Researcher: The target is N-(5'-phosphoribosyl)anthranilate isomerase from Sporolactobacillus, possibly just one domain of it: MSKIKICGMQRAEDILAANKARPDFVGFIFADFDRHYITEKQAREFKSLLSSDIKSVGAFVDAPIDHVIKLLNDGVIDLAQLHGNEDEQYVRTVMEKTHKPVINATGVKKPEDINKVISSCSDFILLDAPGGCTGNTFDWNLIKEIHRPFFLAGGINVTNIESAINRFHPYSIDLSTGAETDGKKDPAKMMELVKLARKTG

The starting binder is a nanobody: DVQLVESGGGVVQPGGSLRLSCVASGYTLSNSLTGWYRQAPGKEREKVAHIDAFGVTFYADSAKGRFTISRDESKNTVYLQMNSLRPEDTAAYYCRALDYENVPTYWGQGTLVTVSS

Predicted structure:
């Protein structure tokens, strides 16, 4: 069985659907070039609607560090996902100033990219397809045996989630567009993905 | 009912050694990232070291080469072996654990380390 994160919450109805499907995590994207971007004001509204059993993860790409620290300390997000080129000092500073969990994310073009995050001071790592959420299947042959709890992302949907879990035994699956129909979160897909994650493994 | 209890602090002279222990009760460390932070008087709490569920370690630059973190699963205990101690290592040392199951963070109450001549 795997935990599951559904990223890219953009509408209040996405939060209501998440409350019914009950993933372990939902994602709020604060990178303003991403099509799932939401403002701090929207994230506060979504957090207020989110069931207390579901953790909120803020995803950032090279954000000003005080912005990340503020959102963690205000309780808008329960965890920070650092998906840019944040170095170990950035990661350590966030953890020291907030005492909150950090996910250090990297795109995997070659096996050695994984080695860069294995020894990170972060609480979690996340392995993603190069270039982020493109909808393309992640090349799983690039993943060697991972000796840390990790999130696995990159083109995961109802057709491949069971294979991903059975092959890699990640701490959590992370997906965004795989839960969507016509560019919007689809409650039926969200429920199916959560069921598959919990019964597989 | 989860507790982390630190021990092994004390007063030592420069160049001395101490071994800190962190004993967990109420859960097992096998699915945890466990580590040590320290806080000197008037300073912010800083990370010293961690060991994760797979035994992968991290050390801050100030600790590397002098401190060693290890885990004994049979005793549900994490250790910090501190060698070649310096006055700047004087601090309260806190055990921190992240339980991967529900993602709570637990802290111990701290153990004092004083390095003085």
């Amino acid at each position: 069985m795997s935990k599951i994160k559904i990223c890219g919450m953009q509408r209040a109805e996405d939060i209501l659907a998440a409350n019914k499907a009950r993933p372990d995590f939902v994602g709020f994207i604060f990178a303003d070039f991403d099509r799932h971007y939401i403002t701090e004001k929207q994230a506060r509204e979504f957090k207020s609607l989110l069931s207390s059993d579901i953790k909120s993860v803020g995803a950032f790409v090279d954000a000003p560090i005080d912005h990340v620290i503020k959102l963690l300390n205000d309780g808008v997000i329960d965890l920070a996902q650092l998906h840019g080129n944040e170095d170990e000092q950035y990661v350590r500073t966030v953890m020291e100033k907030t005492h909150k969990p950090v996910i250090n994310a990297t795109g995997v073009k070659k096996p050695e990219d994984i080695n860069k995050v294995i020894s990170s001071c972060s609480d979690f790592i996340l392995l993603d397809a190069p270039g982020g959420c493109t909808g393309n299947t992640f090349d799983w042959n690039l993943i060697k045996e991972i000796h840390r709890p990790f999130f696995l992302a990159g083109g995961i949907n109802v057709t491949n989630i069971e294979s991903a879990i059975n092959r890699f035994h990640p701490y959590s699956i992370d997906l965004s567009t795989g839960a969507e129909t016509d560019g919007k979160k689809d409650p039926a897909k969200m429920m199916e993905l959560v069921k598959l994650a919990r019964k597989t493994g | 009912d989860v507790q982390l209890v630190e021990s092994g602090g004390g007063v030592v002279q420069p160049g001395g050694s101490l071994r800190l222990s962190c004993v967990a009760s109420g859960y097992t460390l096998s699915n945890s990232l466990t580590g040590w932070y320290r806080q000197a008087p008037g300073k912010e709490r800083e990370k010293v070291a961690h060991i994760d569920a797979f035994g992968v370690t991290f050390y801050a630059d100030s600790a590397k080469g002098r401190f060693t973190i290890s885990r004994d699963e049979s005793k549900n205990t994490v250790y910090l072996q501190m060698n070649s101690l310096r006055p700047e290592d004087t601090a309260a040392y806190y055990c921190r654990a992240l339980d991967y199951e529900n993602v709570p963070t637990y802290w111990g109450q701290g153990t004092l380390v004083t390095v003085s001549s």

How does it sit?

Modeller: The structures and outcomes here are all computed, with no experimental check, and numbering is sequential along each chain rather than by an antibody scheme. The binder's CDR2 lies against the target's loops at Cys121 and His147 to Pro149. CDR3 covers the target's Asp123, Phe124 and Tyr171, with binder Arg96 forming a salt bridge to Asp123. The framework contributes too: Glu44 pairs with target Lys97, Lys47 hydrogen-bonds to target Glu96 and Cys121, and Trp107 rests against target His99.

Researcher: Each round alters the template, the best design so far. What does Ala53Asn do in the binder's CDR2, where the alanine has no steady target contact?

Modeller: Predicted affinity rises, and this becomes the template. Asn53 only grazes the target's Pro149, so the contacts offer little explanation.

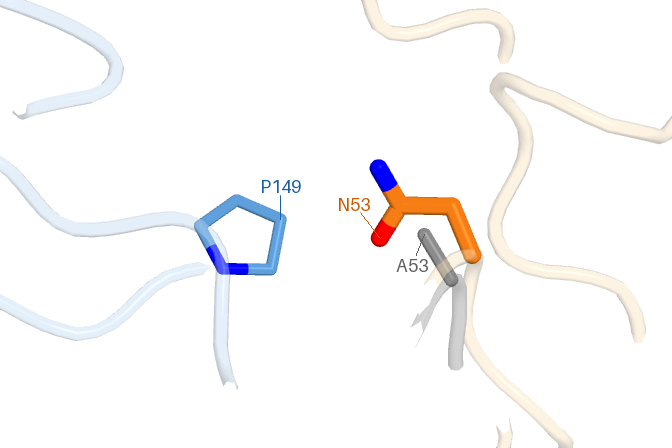
Ala53Asn near target Pro149, with the old side chain gray, the new one orange and target residues blue. In every panel, a dashed line is a polar contact in that particular model; the discussion ignores those that don't recur across predictions.

Researcher: And Val56Thr, also in CDR2? The valine leans against the target's His147.

Modeller: It is predicted to bind far better, and Thr56 joins the template. It hydrogen-bonds to the backbone of His147 and lies against target Arg148. Threonine keeps valine's branched shape but trades a methyl for a hydroxyl, which probably satisfies an exposed backbone group on this loop.

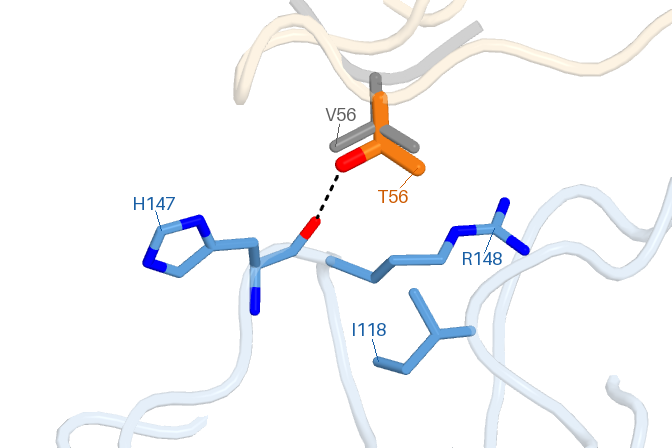
Val56Thr with target Ile118, His147 and Arg148.

Researcher: Binder Phe54 covers the target's His147, Arg148 and Pro149. What about Phe54Tyr?

Modeller: Predicted affinity is about the same, so the template keeps phenylalanine. Tyrosine covers the same stretch, suggesting that the ring makes the contact and the hydroxyl adds little.

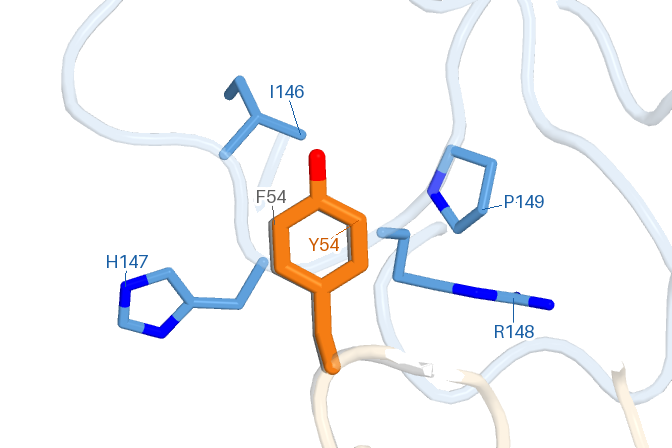
Phe54Tyr with target Ile146 to Pro149.

Researcher: How do Asn53Gly and Tyr100Trp fare together? Asn53 brushes target Pro149. Tyr100, in CDR3, sits against the target's Phe124, Pro149 and Tyr171, and hydrogen-bonds to Tyr171 and the Asp123 backbone.

Modeller: The design is a far poorer predicted binder and is set aside. It has no reliable placement on the target, so there are no new contacts to read. Tryptophan is bulkier and lacks tyrosine's hydroxyl, while glycine may loosen CDR2. Either or both could be responsible.

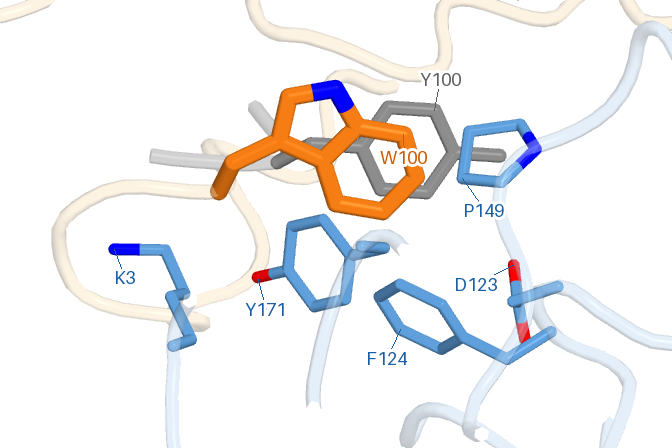
Tyr100Trp with target Lys3, Asp123, Phe124, Pro149 and Tyr171.

Researcher: Next come Phe58Tyr in CDR2 and Pro104Thr in CDR3. Phe58 rests against target Cys121, and Pro104 makes no lasting contact.

Modeller: Predicted affinity increases, and both substitutions enter the template. Tyr58 still meets Cys121, and Thr104 has no steady partner. Binder Arg45 loses target His99, and binder Val103 loses target Pro101 and Phe124. These contacts don't explain the gain, and this round cannot separate the two substitutions.

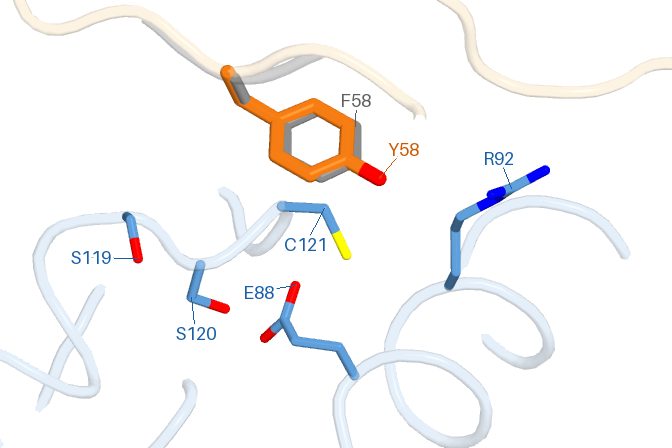
Phe58Tyr with target Glu88, Arg92 and Ser119 to Cys121.

Researcher: What happens with Leu33Phe plus Phe54Tyr? Leu33, in CDR1, touches the target's Asp123, and Phe54 lies along target His147 to Pro149.

Modeller: Predicted affinity falls sharply, and the template stands. Phe33 touches target Ser122 as well as Asp123, Tyr54 keeps the usual contacts, and binder Arg45 regains His99. Since Phe54Tyr alone was neutral earlier, Phe33 is the likelier cause, perhaps because its ring crowds the loop.

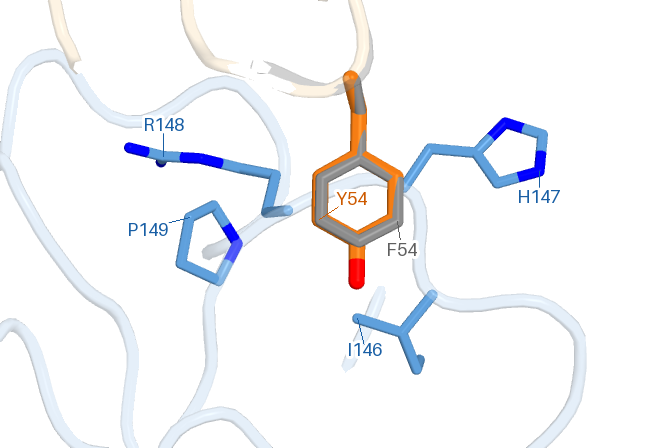
Phe54Tyr with target Ile146 to Pro149.

Researcher: And Leu33Lys alone, replacing that leucine beside target Asp123?

Modeller: It is predicted to bind far worse, so Leu33 stays. Lys33 forms a salt bridge with Asp123 and hydrogen-bonds to the backbone of target Cys121 and Ser122, while binder Tyr58 gains a bond to target Arg92. However, the binder's Asp52 loses its salt bridge with target Arg148, and Thr56 also loses touch with that arginine. The new bonds may not repay that disruption and the cost of stripping water from a charged group.

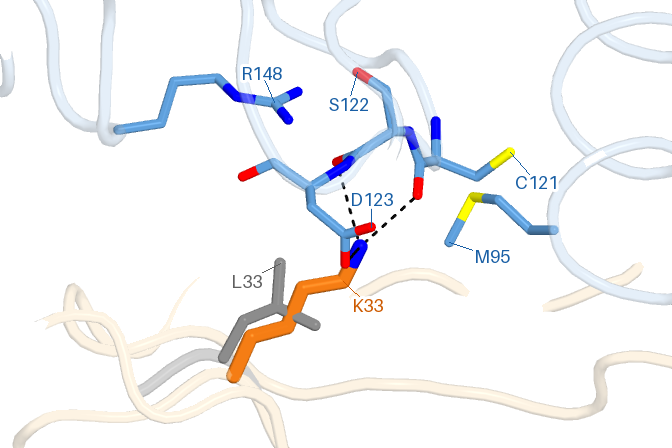
Leu33Lys with target Met95, Cys121 to Asp123 and Arg148.

Researcher: Tyr58Phe restores the original residue where the binder's tyrosine meets target Cys121. What follows?

Modeller: Predicted affinity is essentially unchanged, and Tyr58 remains in the template. Phenylalanine makes the same contact, so the hydroxyl appears dispensable. That points to Pro104Thr as the source of the earlier gain, possibly through a change in CDR3's shape or flexibility.

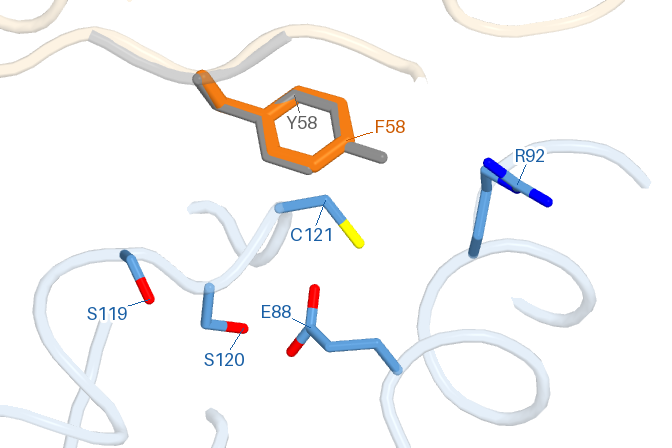
Tyr58Phe with target Glu88, Arg92 and Ser119 to Cys121.

Researcher: What does Phe54Tyr do by itself on this template, where the ring still spans target His147 to Pro149?

Modeller: The design is predicted to bind about as well, and the template is unchanged. Tyr54 has the same neighbours, which strengthens the case that Phe33 caused the loss when they were combined.

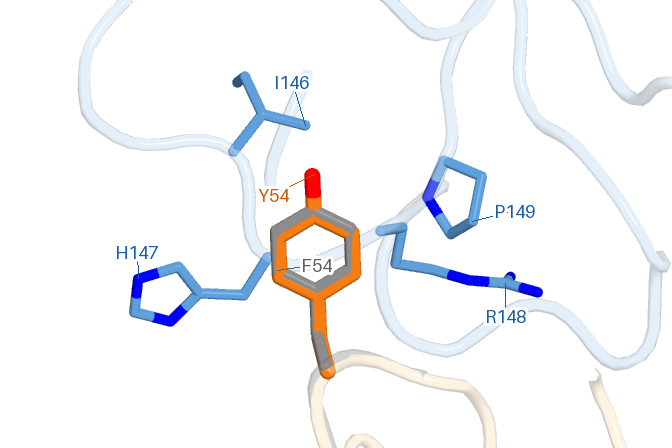
Phe54Tyr with target Ile146 to Pro149.

Researcher: Suppose Phe54Tyr, on that same loop, comes with Asn102Tyr in CDR3, where the asparagine just skims target Lys55.

Modeller: Predicted affinity holds level, and neither is kept. Tyr54 sits as before, and Tyr102 also only skims Lys55, so position 102 seems peripheral. Binder Tyr58 bonds to target Arg92, with no evident benefit.

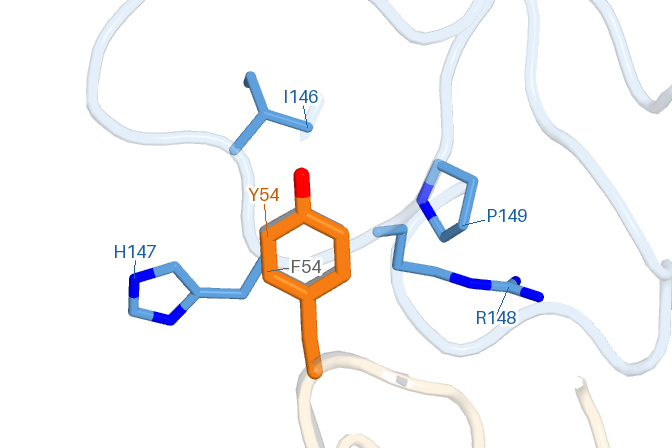
Phe54Tyr with target Ile146 to Pro149.

Researcher: The binder's His50, in CDR2, lies against target Cys121. How does His50Glu fare?

Modeller: Predicted affinity decreases steeply, and the template retains histidine. Glu50 places a negative charge close to the target's Asp123. Binder Lys47 loses its backbone bond to target Glu96, and Asp52 and Thr56 both lose Arg148. Repulsion between the acids plausibly unsettles the surrounding interface.

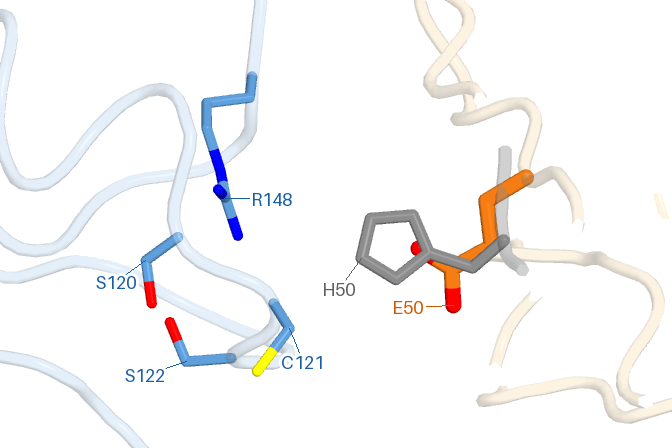
His50Glu with target Ser120 to Ser122 and Arg148.

Researcher: What about Leu33Ile with Phe54Tyr? The old residues touch target Asp123 and the His147 to Pro149 stretch, respectively.

Modeller: The result is a comparable predicted binder, so the template stays. Both new residues keep those contacts, and the bond from binder Tyr58 to target Arg92 appears again. Isoleucine matches leucine in size and nonpolar character, which probably lets it fill the same space.

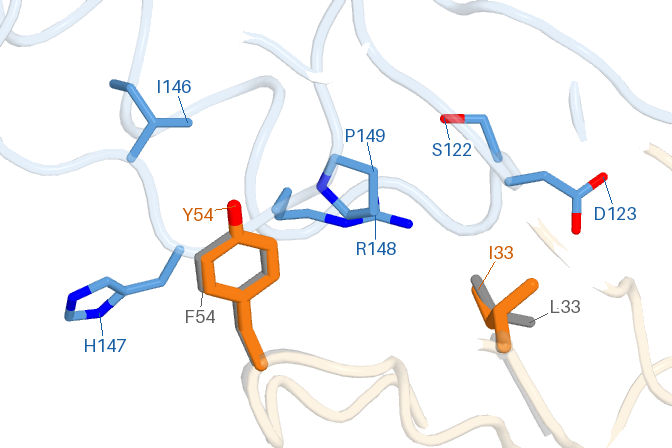
Phe54Tyr and Leu33Ile with target Ser122, Asp123 and Ile146 to Pro149.

Researcher: Now Asp52Thr and Thr56Glu, both in CDR2. Asp52 pairs with target Arg148, while Thr56 touches that arginine and bonds to the His147 backbone.

Modeller: This is a poorer predicted binder, and neither substitution carries forward. Thr52 touches Arg148 without a salt bridge, and Glu56 touches His147 without the hydrogen bond. Binder Asn53 settles against target Pro149 and Tyr58 bonds to Arg92, apparently without compensating. Either lost interaction, or both, could account for the decline.

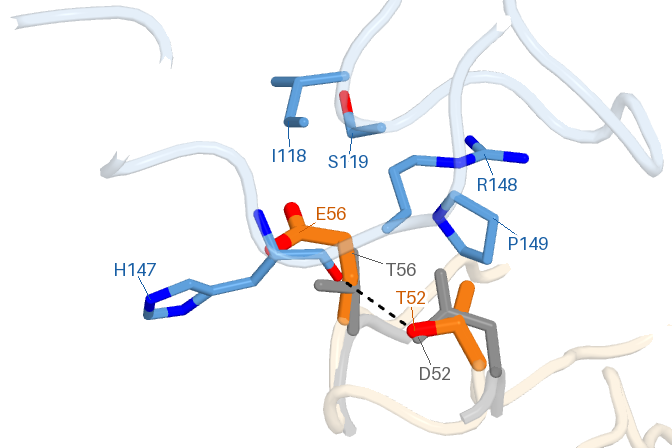
Thr56Glu and Asp52Thr with target Ile118, Ser119 and His147 to Pro149.

Researcher: And Leu33Ile on its own, at the binder's contact with target Asp123?

Modeller: Predicted affinity hardly moves, and the template keeps leucine. Ile33 touches Asp123, and Tyr58 again reaches Arg92. Together with the phenylalanine and lysine results, this suggests the site suits a medium-sized aliphatic side chain.

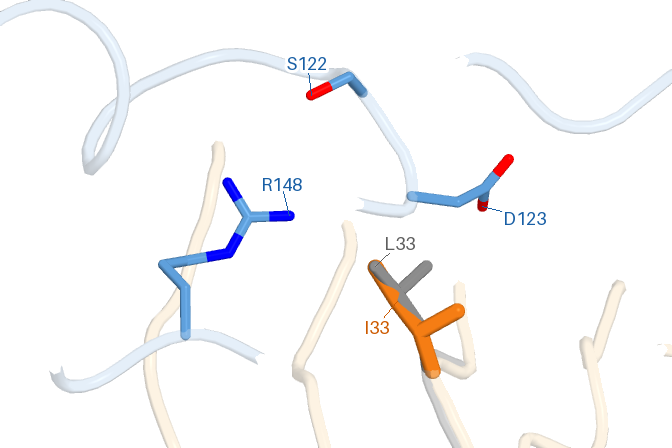
Leu33Ile with target Ser122, Asp123 and Arg148.

Researcher: Binder Leu98, in CDR3, nestles against the target's Asp123 and Phe124. What does Leu98Asn do?

Modeller: It is predicted to bind much worse and is dropped. Asn98 still touches both residues and adds a hydrogen bond to Asp123. The binder's Arg45 and Tyr58 also reach target His99 and Arg92, respectively. A polar amide is probably a poor replacement for leucine's hydrophobic surface beside Phe124, even with the extra bond.

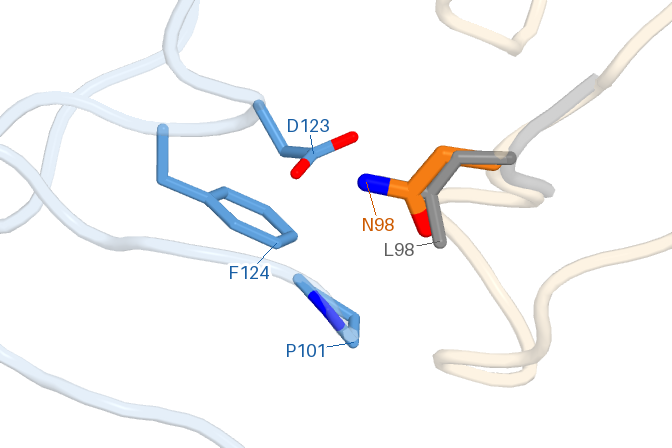
Leu98Asn with target Pro101, Asp123 and Phe124.

Researcher: Which design comes out best overall?

Modeller: The template carrying Ala53Asn, Val56Thr, Phe58Tyr and Pro104Thr. It is predicted to bind far better than the start, with a confidently modelled interface. Its sequence is: DVQLVESGGGVVQPGGSLRLSCVASGYTLSNSLTGWYRQAPGKEREKVAHIDNFGTTYYADSAKGRFTISRDESKNTVYLQMNSLRPEDTAAYYCRALDYENVTTYWGQGTLVTVSS

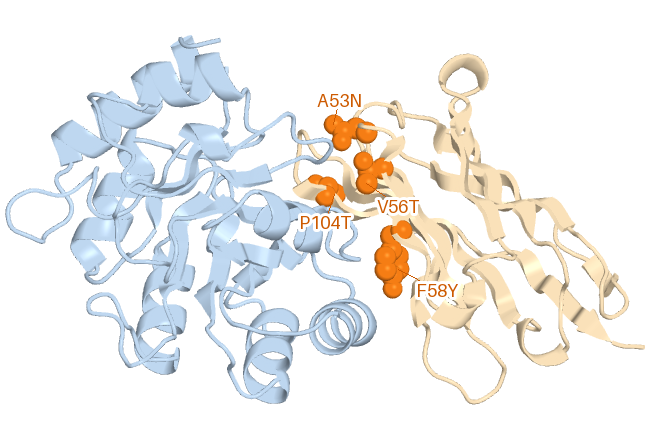
The whole final complex, with the target pale blue, the binder pale orange and side chains that differ from the start as orange spheres.

Researcher: So what does this target want from a binder?

Modeller: Along the target's His147 to Pro149 loop, the predictions favor threonine at binder position 56 for the backbone hydrogen bond, aspartate at 52 facing Arg148, and either phenylalanine or tyrosine at 54. Around target Cys121 to Phe124, they favor histidine at 50, either of those rings at 58, leucine or isoleucine at 33, and leucine at 98. Asn53 and probably Thr104 help for reasons the contacts leave open.

The binder's Tyr100 is central and worth keeping, though never changed alone. Its Glu44, Lys47, Arg96 and Trp107 hold their contacts in the final design but are untested.

The predictions argue against an acid at 50, lysine or probably a bulky ring at 33, and a polar amide at 98. Target Asp123 offers salt bridges and hydrogen bonds, but gaining them at the expense of the nonpolar residues beside it lowers predicted affinity.